# Side-chain changes in a minibinder against a bleomycin resistance protein

A phenylalanine near the end of the target chain lay at the centre of the binding site, offering both a ring to pack against and a backbone to pair with. The target was a bleomycin resistance protein from Pseudomonadota, and the starting design was a 69-residue minibinder. All structures and binding effects described here were computed, not measured.

Target sequence: MEWNKLVPELVVADYRASRRFYTEVLGFTLFFERTEDRFGYFDLDGAQIMLIEQPGGDLYGLRPDTEKGRGLHLQIEVERIAPQLQALQRAGVALAAPVTEAWYRADDIEHGQREFFVSDPDGYLLRFFEYIGERFLPV

Starting design: MILEVDAYINKKGGLNVLVIVEEATEENRKKAREIQKEIQKLIDENGLDIPLIVYVAKNKVLEKYLKEQ

Predicted complex (target, then binder):
Amino acid sequence: MEWNKLVPELVVADYRASRRFYTEVLGFTLFFERTEDRFGYFDLDGAQIMLIEQPGGDLYGLRPDTEKGRGLHLQIEVERIAPQLQALQRAGVALAAPVTEAWYRADDIEHGQREFFVSDPDGYLLRFFEYIGERFLPV
Amino acid sequence: MILEVDAYINKKGGLNVLVIVEEATEENRKKAREIQKEIQKLIDENGLDIPLIVYVAKNKVLEKYLKEQ
Repeated sequence: MEWNKLVPELVVADYRASRRFYTEVLGFTLFFERTEDRFGYFDLDGAQIMLIEQPGGDLYGLRPDTEKGRGLHLQIEVERIAPQLQALQRAGVALAAPVTEAWYRADDIEHGQREFFVSDPDGYLLRFFEYIGERFLPV
Repeated sequence: MILEVDAYINKKGGLNVLVIVEEATEENRKKAREIQKEIQKLIDENGLDIPLIVYVAKNKVLEKYLKEQ
């Protein structure tokens, strides 16, 4: 197993519920877990995250868990968003923001993606997208 | 390699040109920019007042979405 150099670790209220959501609804694969620690390591086509349940929701005692994510969201690329959207609909999970086409400028090229936002069971904000192409700014 | 070039008038009256490429390489972007420049020159030479947007994509999924708008 190759570990990414940056792997978000999300403190969750109920590890088993979060594991179900990430694997069964969002399509992540469980790489490994330590159930005695209420911890799991997950992958979605190279995007890696960790989930951990901590008493009081405060990892390592460093900060109270009063605002999960604190303005952070996770942007995750997938090949196609339709399977996730269908799974979310079947699970009765409302999107935090609907599917949109968004274009982001880098120099004289805009990069296009179809994206949506969804909150996980603890309120962590996820943005899933599929890359759709590029377009040029006017000559 | 450029696989296809498709063009159509969008809902706002502008010209959309979709350049389908095998890979989104710098070489293929350069070719698509030359297409953009040539079409813009024709628009200008004919006194047309239409916006031009040139897209580069590896497949036609983008085109389907754009035409639904």

The binder's third strand paired with the target through backbone hydrogen bonds, from V54 to target F136 and from V56 to target E134. On the same strand, I53 and Y55 lay against target R135, and Y55 also met target W103. In the first helix, A32, R33 and Q36 gathered around target F136, while R29 and R33 formed salt bridges with target E134 and D108, respectively. The second helix contributed contacts through L62 and Y65.

Each variant was made from, and compared with, the working design, meaning the best design up to that point. All changes were in the binder.

## Variant 1: A24->K/R29->A/Q40->S

This combination gave a large predicted loss. R29 had been paired with target E134, A24 had grazed the same residue, and Q40 had rested on target V139. The variant could not be placed reliably on the target. Removal of the salt bridge was a plausible cause, although the three changes were not separated.

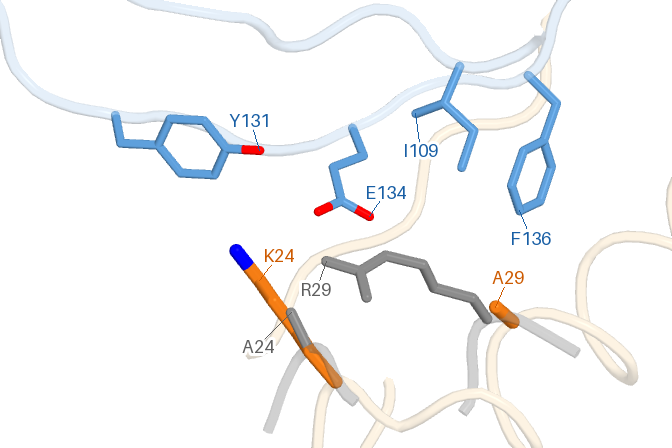
R29->A and A24->K near target I109, Y131, E134 and F136, with old side chains in gray, new ones in orange and target residues in blue. Throughout, dashed lines are the polar contacts of just the one model drawn; only those that persist from model to model count as bonds in the text.

## Variant 2: Q36->F/A57->L

The pair was predicted to bind much worse. Q36 had contacted target F136 and V139 and hydrogen-bonded to the backbone of target L137, while A57 had only brushed target I132. Phenylalanine cannot make that hydrogen bond and leucine needs more room than alanine, but without a dependable model of the complex neither change could be blamed.

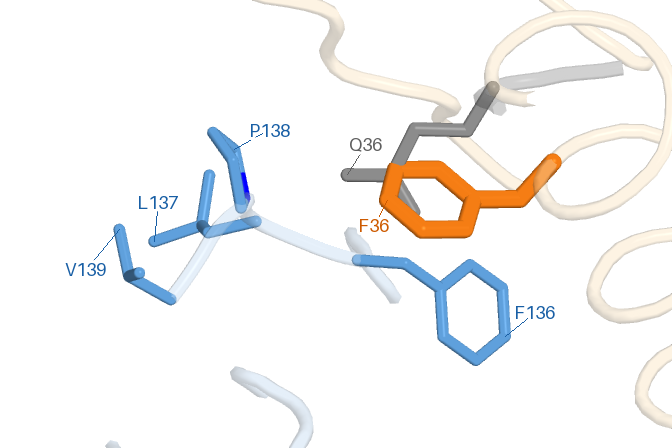
Q36->F beside target F136, L137, P138 and V139.

## Variant 3: Q40->A/I53->Y/L66->N

A large predicted loss followed these changes. Q40 had lain against target V139 and I53 against target R135, with L66 just reaching target E101. The new contacts were uncertain. Isoleucine's branched side chain suits a strand, so its replacement may have disturbed the edge that paired with the target.

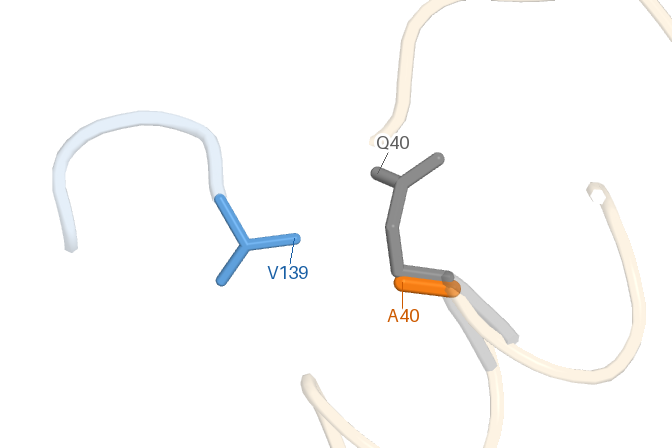
Q40->A next to target V139.

## Variant 4: A32->W/R33->H/Y55->Q

This variant was predicted to bind far worse, and no clear binding mode emerged. A32 and R33 had both touched target F136, and Y55 had covered target W103 and R135. Tryptophan may have crowded the site, the short and mostly neutral histidine was unlikely to keep the salt bridge to target D108, and glutamine lacked tyrosine's broad ring.

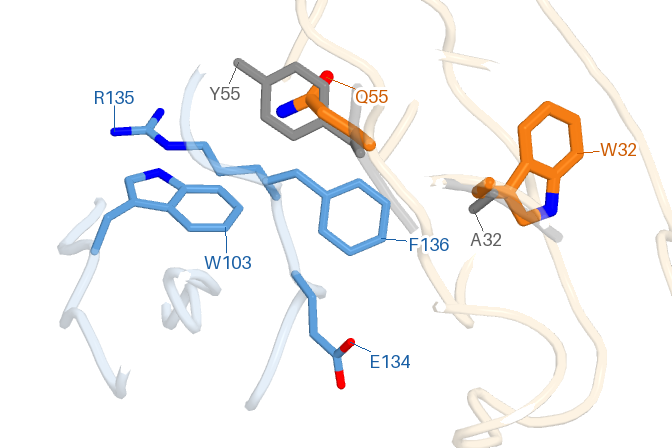
Y55->Q and A32->W near target W103, E134, R135 and F136, with the variant overlaid on the earlier design's pose.

## Variant 5: R29->N/Y65->H

The result was a predicted loss. The changes removed the arginine paired with target E134 and the tyrosine lying against target R114. Although the variant's position was unresolved, a short, uncharged asparagine would be a poor substitute in a salt bridge.

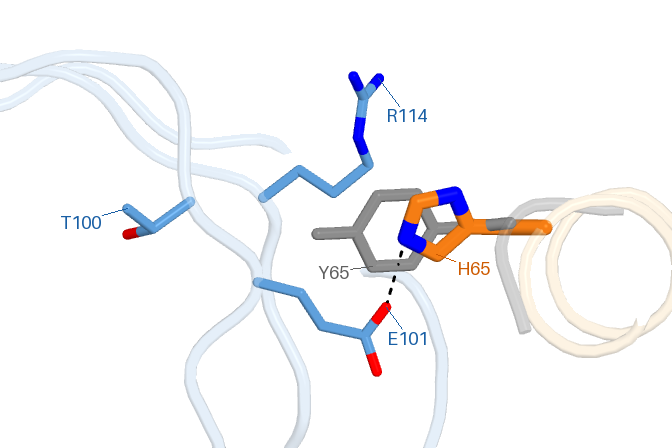
Y65->H with target T100, E101 and R114.

## Variant 6: R29->D/A32->I/Q69->D

These changes were predicted to make the design bind worse. R29 had faced target E134 and Q69 had hydrogen-bonded to target E101, so both aspartates replaced partners of acidic residues. Isoleucine also added bulk where A32 had met target F136. Repulsion or crowding could have contributed, but no trustworthy arrangement was available to show either.

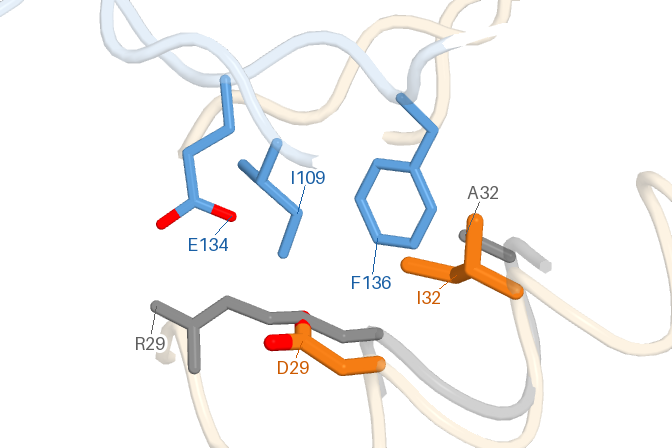
R29->D and A32->I near target I109, E134 and F136.

## Variant 7: R29->N/R33->W/Q36->E

Here the predicted loss was large. Both arginines that had bridged to target E134 and D108 were gone, and glutamate, unlike Q36, had no amide to offer the backbone of target L137. The complex was poorly defined, possibly because a more negative helix did not suit this acidic part of the target.

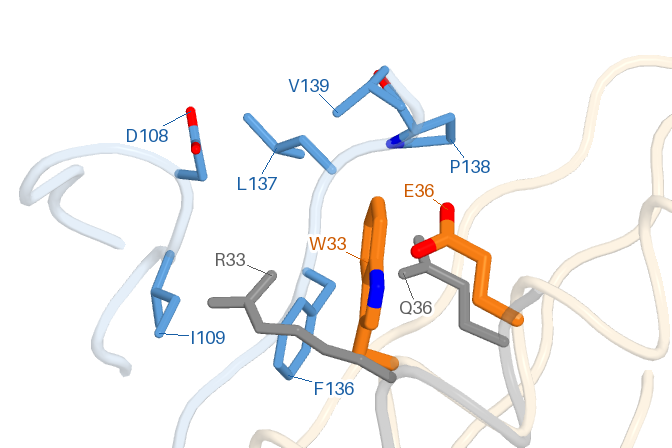
Q36->E and R33->W among target D108, I109, F136, L137, P138 and V139.

## Variant 8: N28->E/Y55->F/V61->H

A predicted loss accompanied this set. N28 had made no lasting contact, and V61 had only skimmed target R80 and E130. Phenylalanine kept the ring that had met target W103 and R135 but dropped its hydroxyl. With the variant's placement in doubt, the contacts did not explain the result.

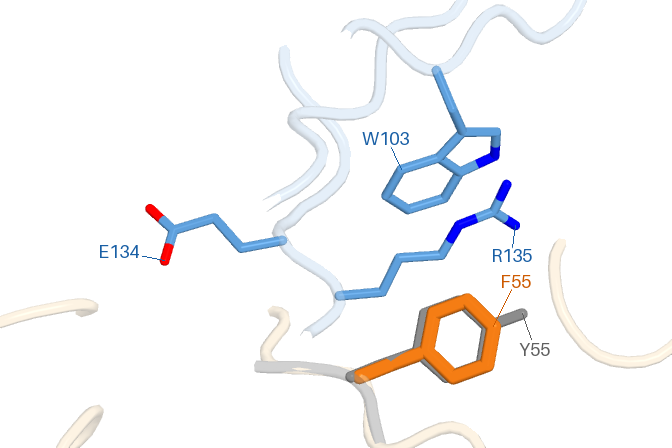
Y55->F beside target W103, E134 and R135.

## Variant 9: L62->Q/L66->A

Replacing these leucines produced a large predicted loss. L62 had sat against target W103 and I132, whereas L66 had been marginal to the interface. No reliable complex resulted. Losing nonpolar surface may have weakened that contact or the packing of the second helix within the binder. The starting design remained the working design.

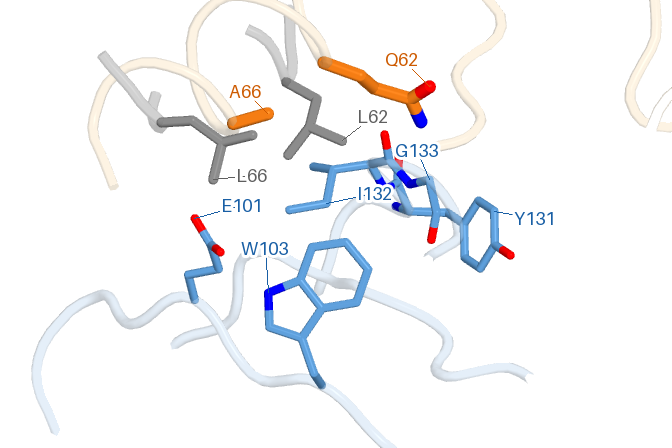
L62->Q and L66->A near target E101, W103, Y131, I132 and G133, with the variant overlaid on the earlier design's pose.

## Variant 10: A24->Y/Q36->F/V61->E

This variant was predicted to bind better and became the working design. Where A24 had hardly reached the target, Y24 lay across target Y131, G133 and E134; glycine leaves its backbone open to a flat ring. F36 gave up the glutamine's hydrogen bond but packed against target F136, L137 and P138, a nonpolar stretch suited to an aromatic side chain. E61 made no persistent contact.

Packing was lost between Q40 and target V139, and between V54 and V56 and target F136. The new rings plausibly outweighed this, though no change was isolated. Q36->F had also been part of the loss in variant 2, so the accompanying changes mattered.

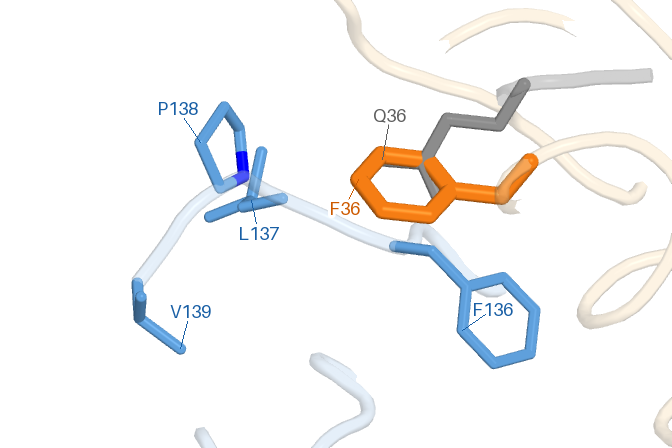
Q36->F with target F136, L137, P138 and V139.

## Variant 11: L18->F/L52->M/A57->L

Against the new working design, this set gave a predicted loss. Position 18 stayed out of contact, M52 only grazed target F136, L137 and P138 as leucine had, and position 57 still brushed target I132 and G133. Elsewhere, F36 left target P138 and L62 shifted from target W103 to I132, while V54 and Y65 gained packing on target F136 and R114, respectively. These mixed shifts offered no clear explanation.

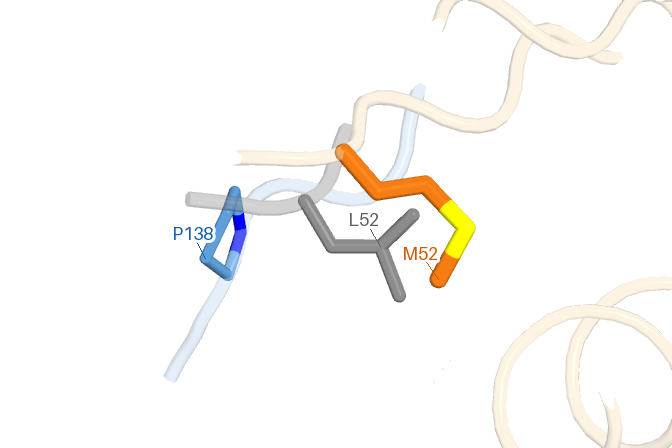
L52->M near target P138.

## Variant 12: A32->W/R33->I

The double change was predicted to bind worse. Both new side chains still touched target F136, but isoleucine could not keep the salt bridge from R33 to target D108, and tryptophan found no additional partner. The missing charge pair was the most visible candidate for the loss, though bulk at position 32 may have added to it.

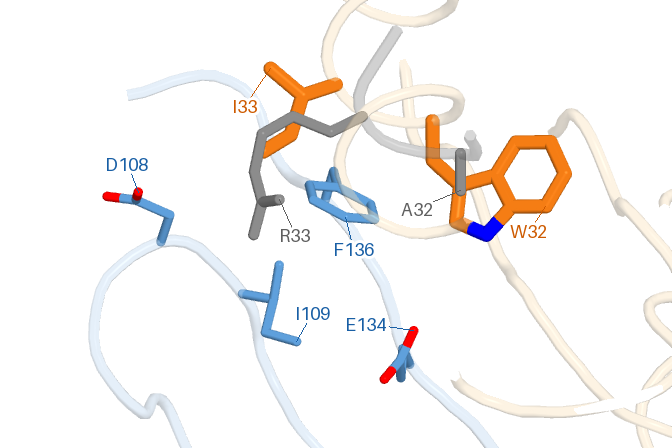
R33->I and A32->W beside target D108, I109, E134 and F136.

## Variant 13: R33->V/Y55->M/K58->H

These changes led to a large predicted loss, leaving the binding geometry undetermined. K58 had had no regular partner, but R33 had engaged target D108 and F136, and Y55 target W103 and R135. Removing a charge and a ring together may have weakened both the helix and strand contacts.

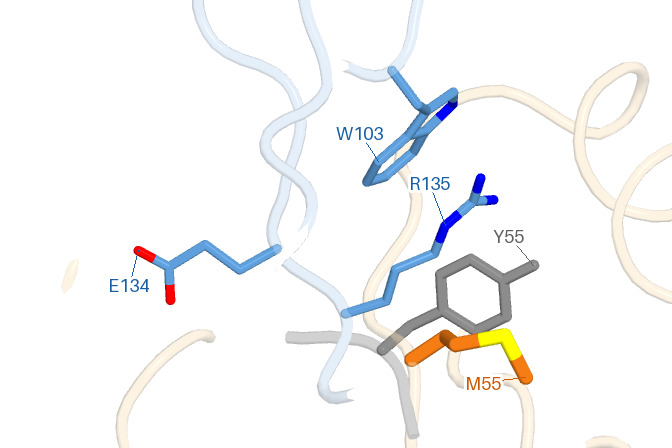
Y55->M with target W103, E134 and R135.

## Variant 14: R29->I/F36->W/V54->L

The outcome was a predicted loss. I29 only skimmed target E134 and F136, without the arginine's salt bridge, and W36 held target F136 and L137 but not P138. L54 kept its backbone hydrogen bond and, along with V56, gained packing on target F136, while Y24 lost target E134 and A32 lost target F136. The added strand packing apparently did not make up for what was given up.

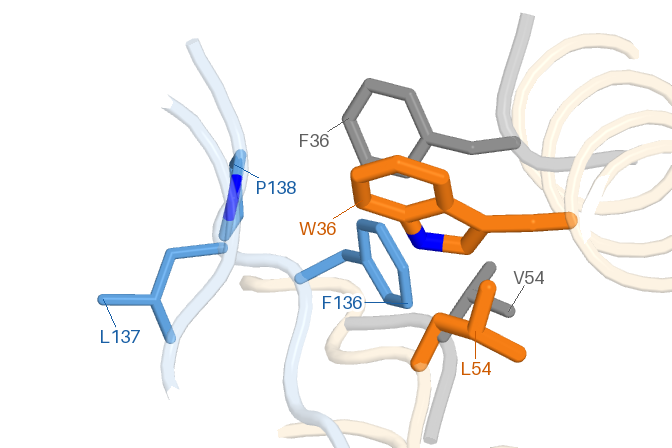
F36->W and V54->L near target F136, L137 and P138.

## Variant 15: N16->D/R29->Y/L62->M

This design was predicted to bind much worse and had no well-defined position on the target. N16 had been outside the interface, L62 had touched target W103, and R29 had contacted target I109 and E134. Tyrosine offered surface but no positive charge, so the broken salt bridge was again a possible cause.

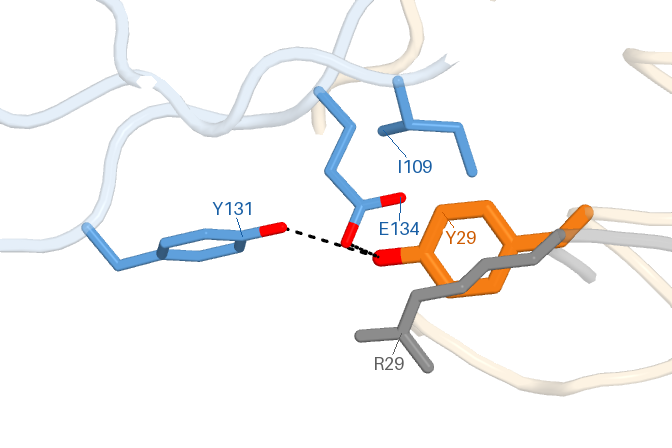
R29->Y beside target I109, Y131 and E134.

## Variant 16: F36->P/I53->Q/Y55->D

A large predicted loss came with these changes, and the new contacts could not be established. They removed the ring on target F136, L137 and P138, along with the strand side chains covering target W103, R135 and L137. Proline tends to break helices and aspartate is unfavorable in strands, so the binder's fold may also have suffered.

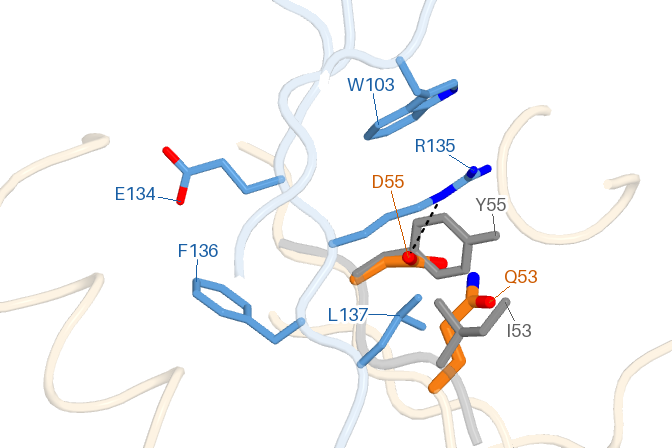
Y55->D and I53->Q among target W103, E134, R135, F136 and L137.

## Variant 17: R29->K/L62->M

This pair was predicted to bind worse. K29 stayed against target I109 but lost the packing and salt bridge with target E134, while M62 kept target W103 and added target I132. The result suggested that positive charge alone was insufficient at position 29, where arginine's longer reach and flat head may matter, although a cost from methionine was not excluded.

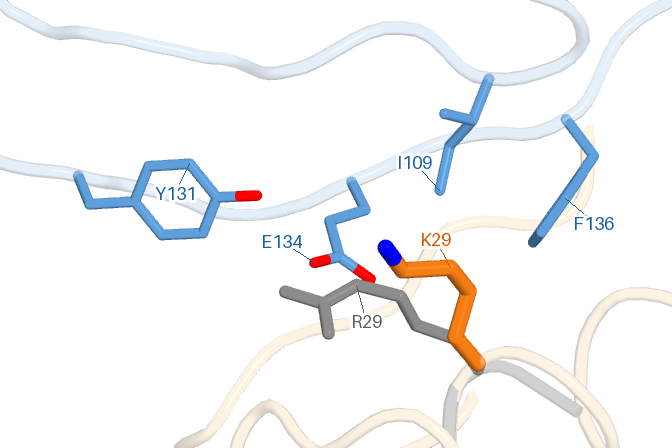
R29->K with target I109, Y131, E134 and F136.

## Variant 18: R33->K/V56->K/Y65->R

The predicted loss for this set was large, and no convincing complex was obtained. R33 had bridged to target D108, V56 had paired with the backbone of target E134, and Y65 had rested on target E101. Lysine can make the same backbone bond as valine, but it favors strands less and may have brought charge into a sheltered position.

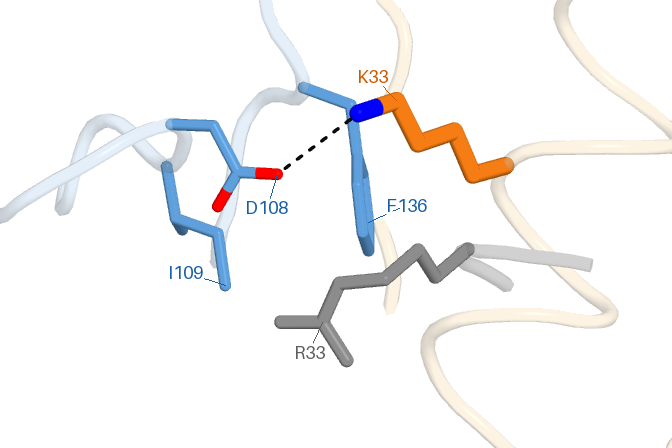
R33->K near target D108, I109 and F136.

## Variant 19: A57->L/N59->R

These changes gave a large predicted gain and were carried forward. Their own contacts did not explain it: L57 brushed target I132 and G133 as alanine had, and R59, like asparagine, had no steady partner. Elsewhere, E61 formed a salt bridge with target R114 and packed against target I132, and V56 gained packing on target E134. Y24, L62 and Y65 lost their packing on target E134, W103 and E101, respectively.

The second helix may have resettled, bringing the glutamate introduced in variant 10 into use. Because A57->L had also appeared in two losing variants and N59->R was never tried alone, the gain could be assigned only to the pair.

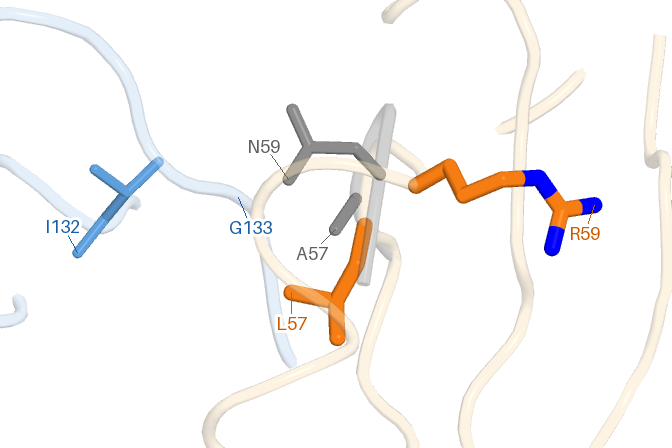
A57->L and N59->R beside target I132 and G133.

## The final design

Variant 19 was the best design overall. It carried A24->Y/Q36->F/A57->L/N59->R/V61->E and was predicted to bind far better than the starting design, with a confidently modelled interface.

Final sequence: MILEVDAYINKKGGLNVLVIVEEYTEENRKKAREIFKEIQKLIDENGLDIPLIVYVLKRKELEKYLKEQ

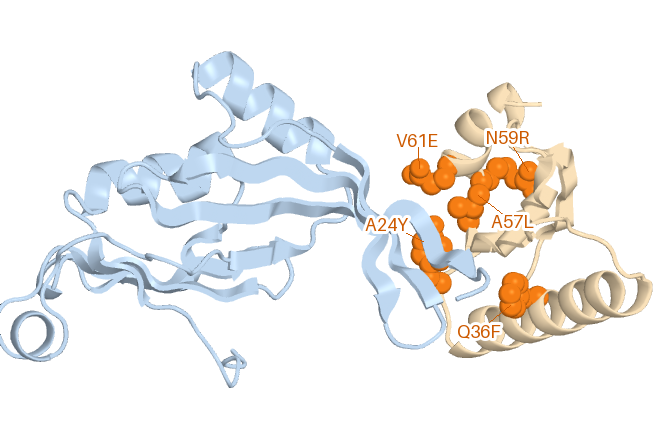
The whole final complex, with the target in pale blue, the binder in pale orange and the side chains that differ from the start as orange spheres.

## What the target wants from a binder

The predictions favored a binder strand paired with the backbone of target E134 and F136 through V56 and V54, with a branched nonpolar I53 on target R135 and an aromatic Y55 across target W103 and R135. Around target F136, they favored a small residue at binder position 32 and phenylalanine at 36, with tyrosine at 24 covering target Y131 and G133 farther along the site.

Among charges, they favored arginines at binder positions 29 and 33, opposite target E134 and D108. On the second helix, E61 and K64 paired with target R114 and E101, although each also lay near like charge. That arrangement was modelled with L57 and R59 present, which themselves made little or no direct contact.

Predicted losses accompanied every replacement of binder R29, R33, I53, Y55 or L62, even conservative ones, as well as added bulk at 32, proline at 36 and lysine at 56. These are the changes the predictions argued against, with the caution that each was tested only in combination with others.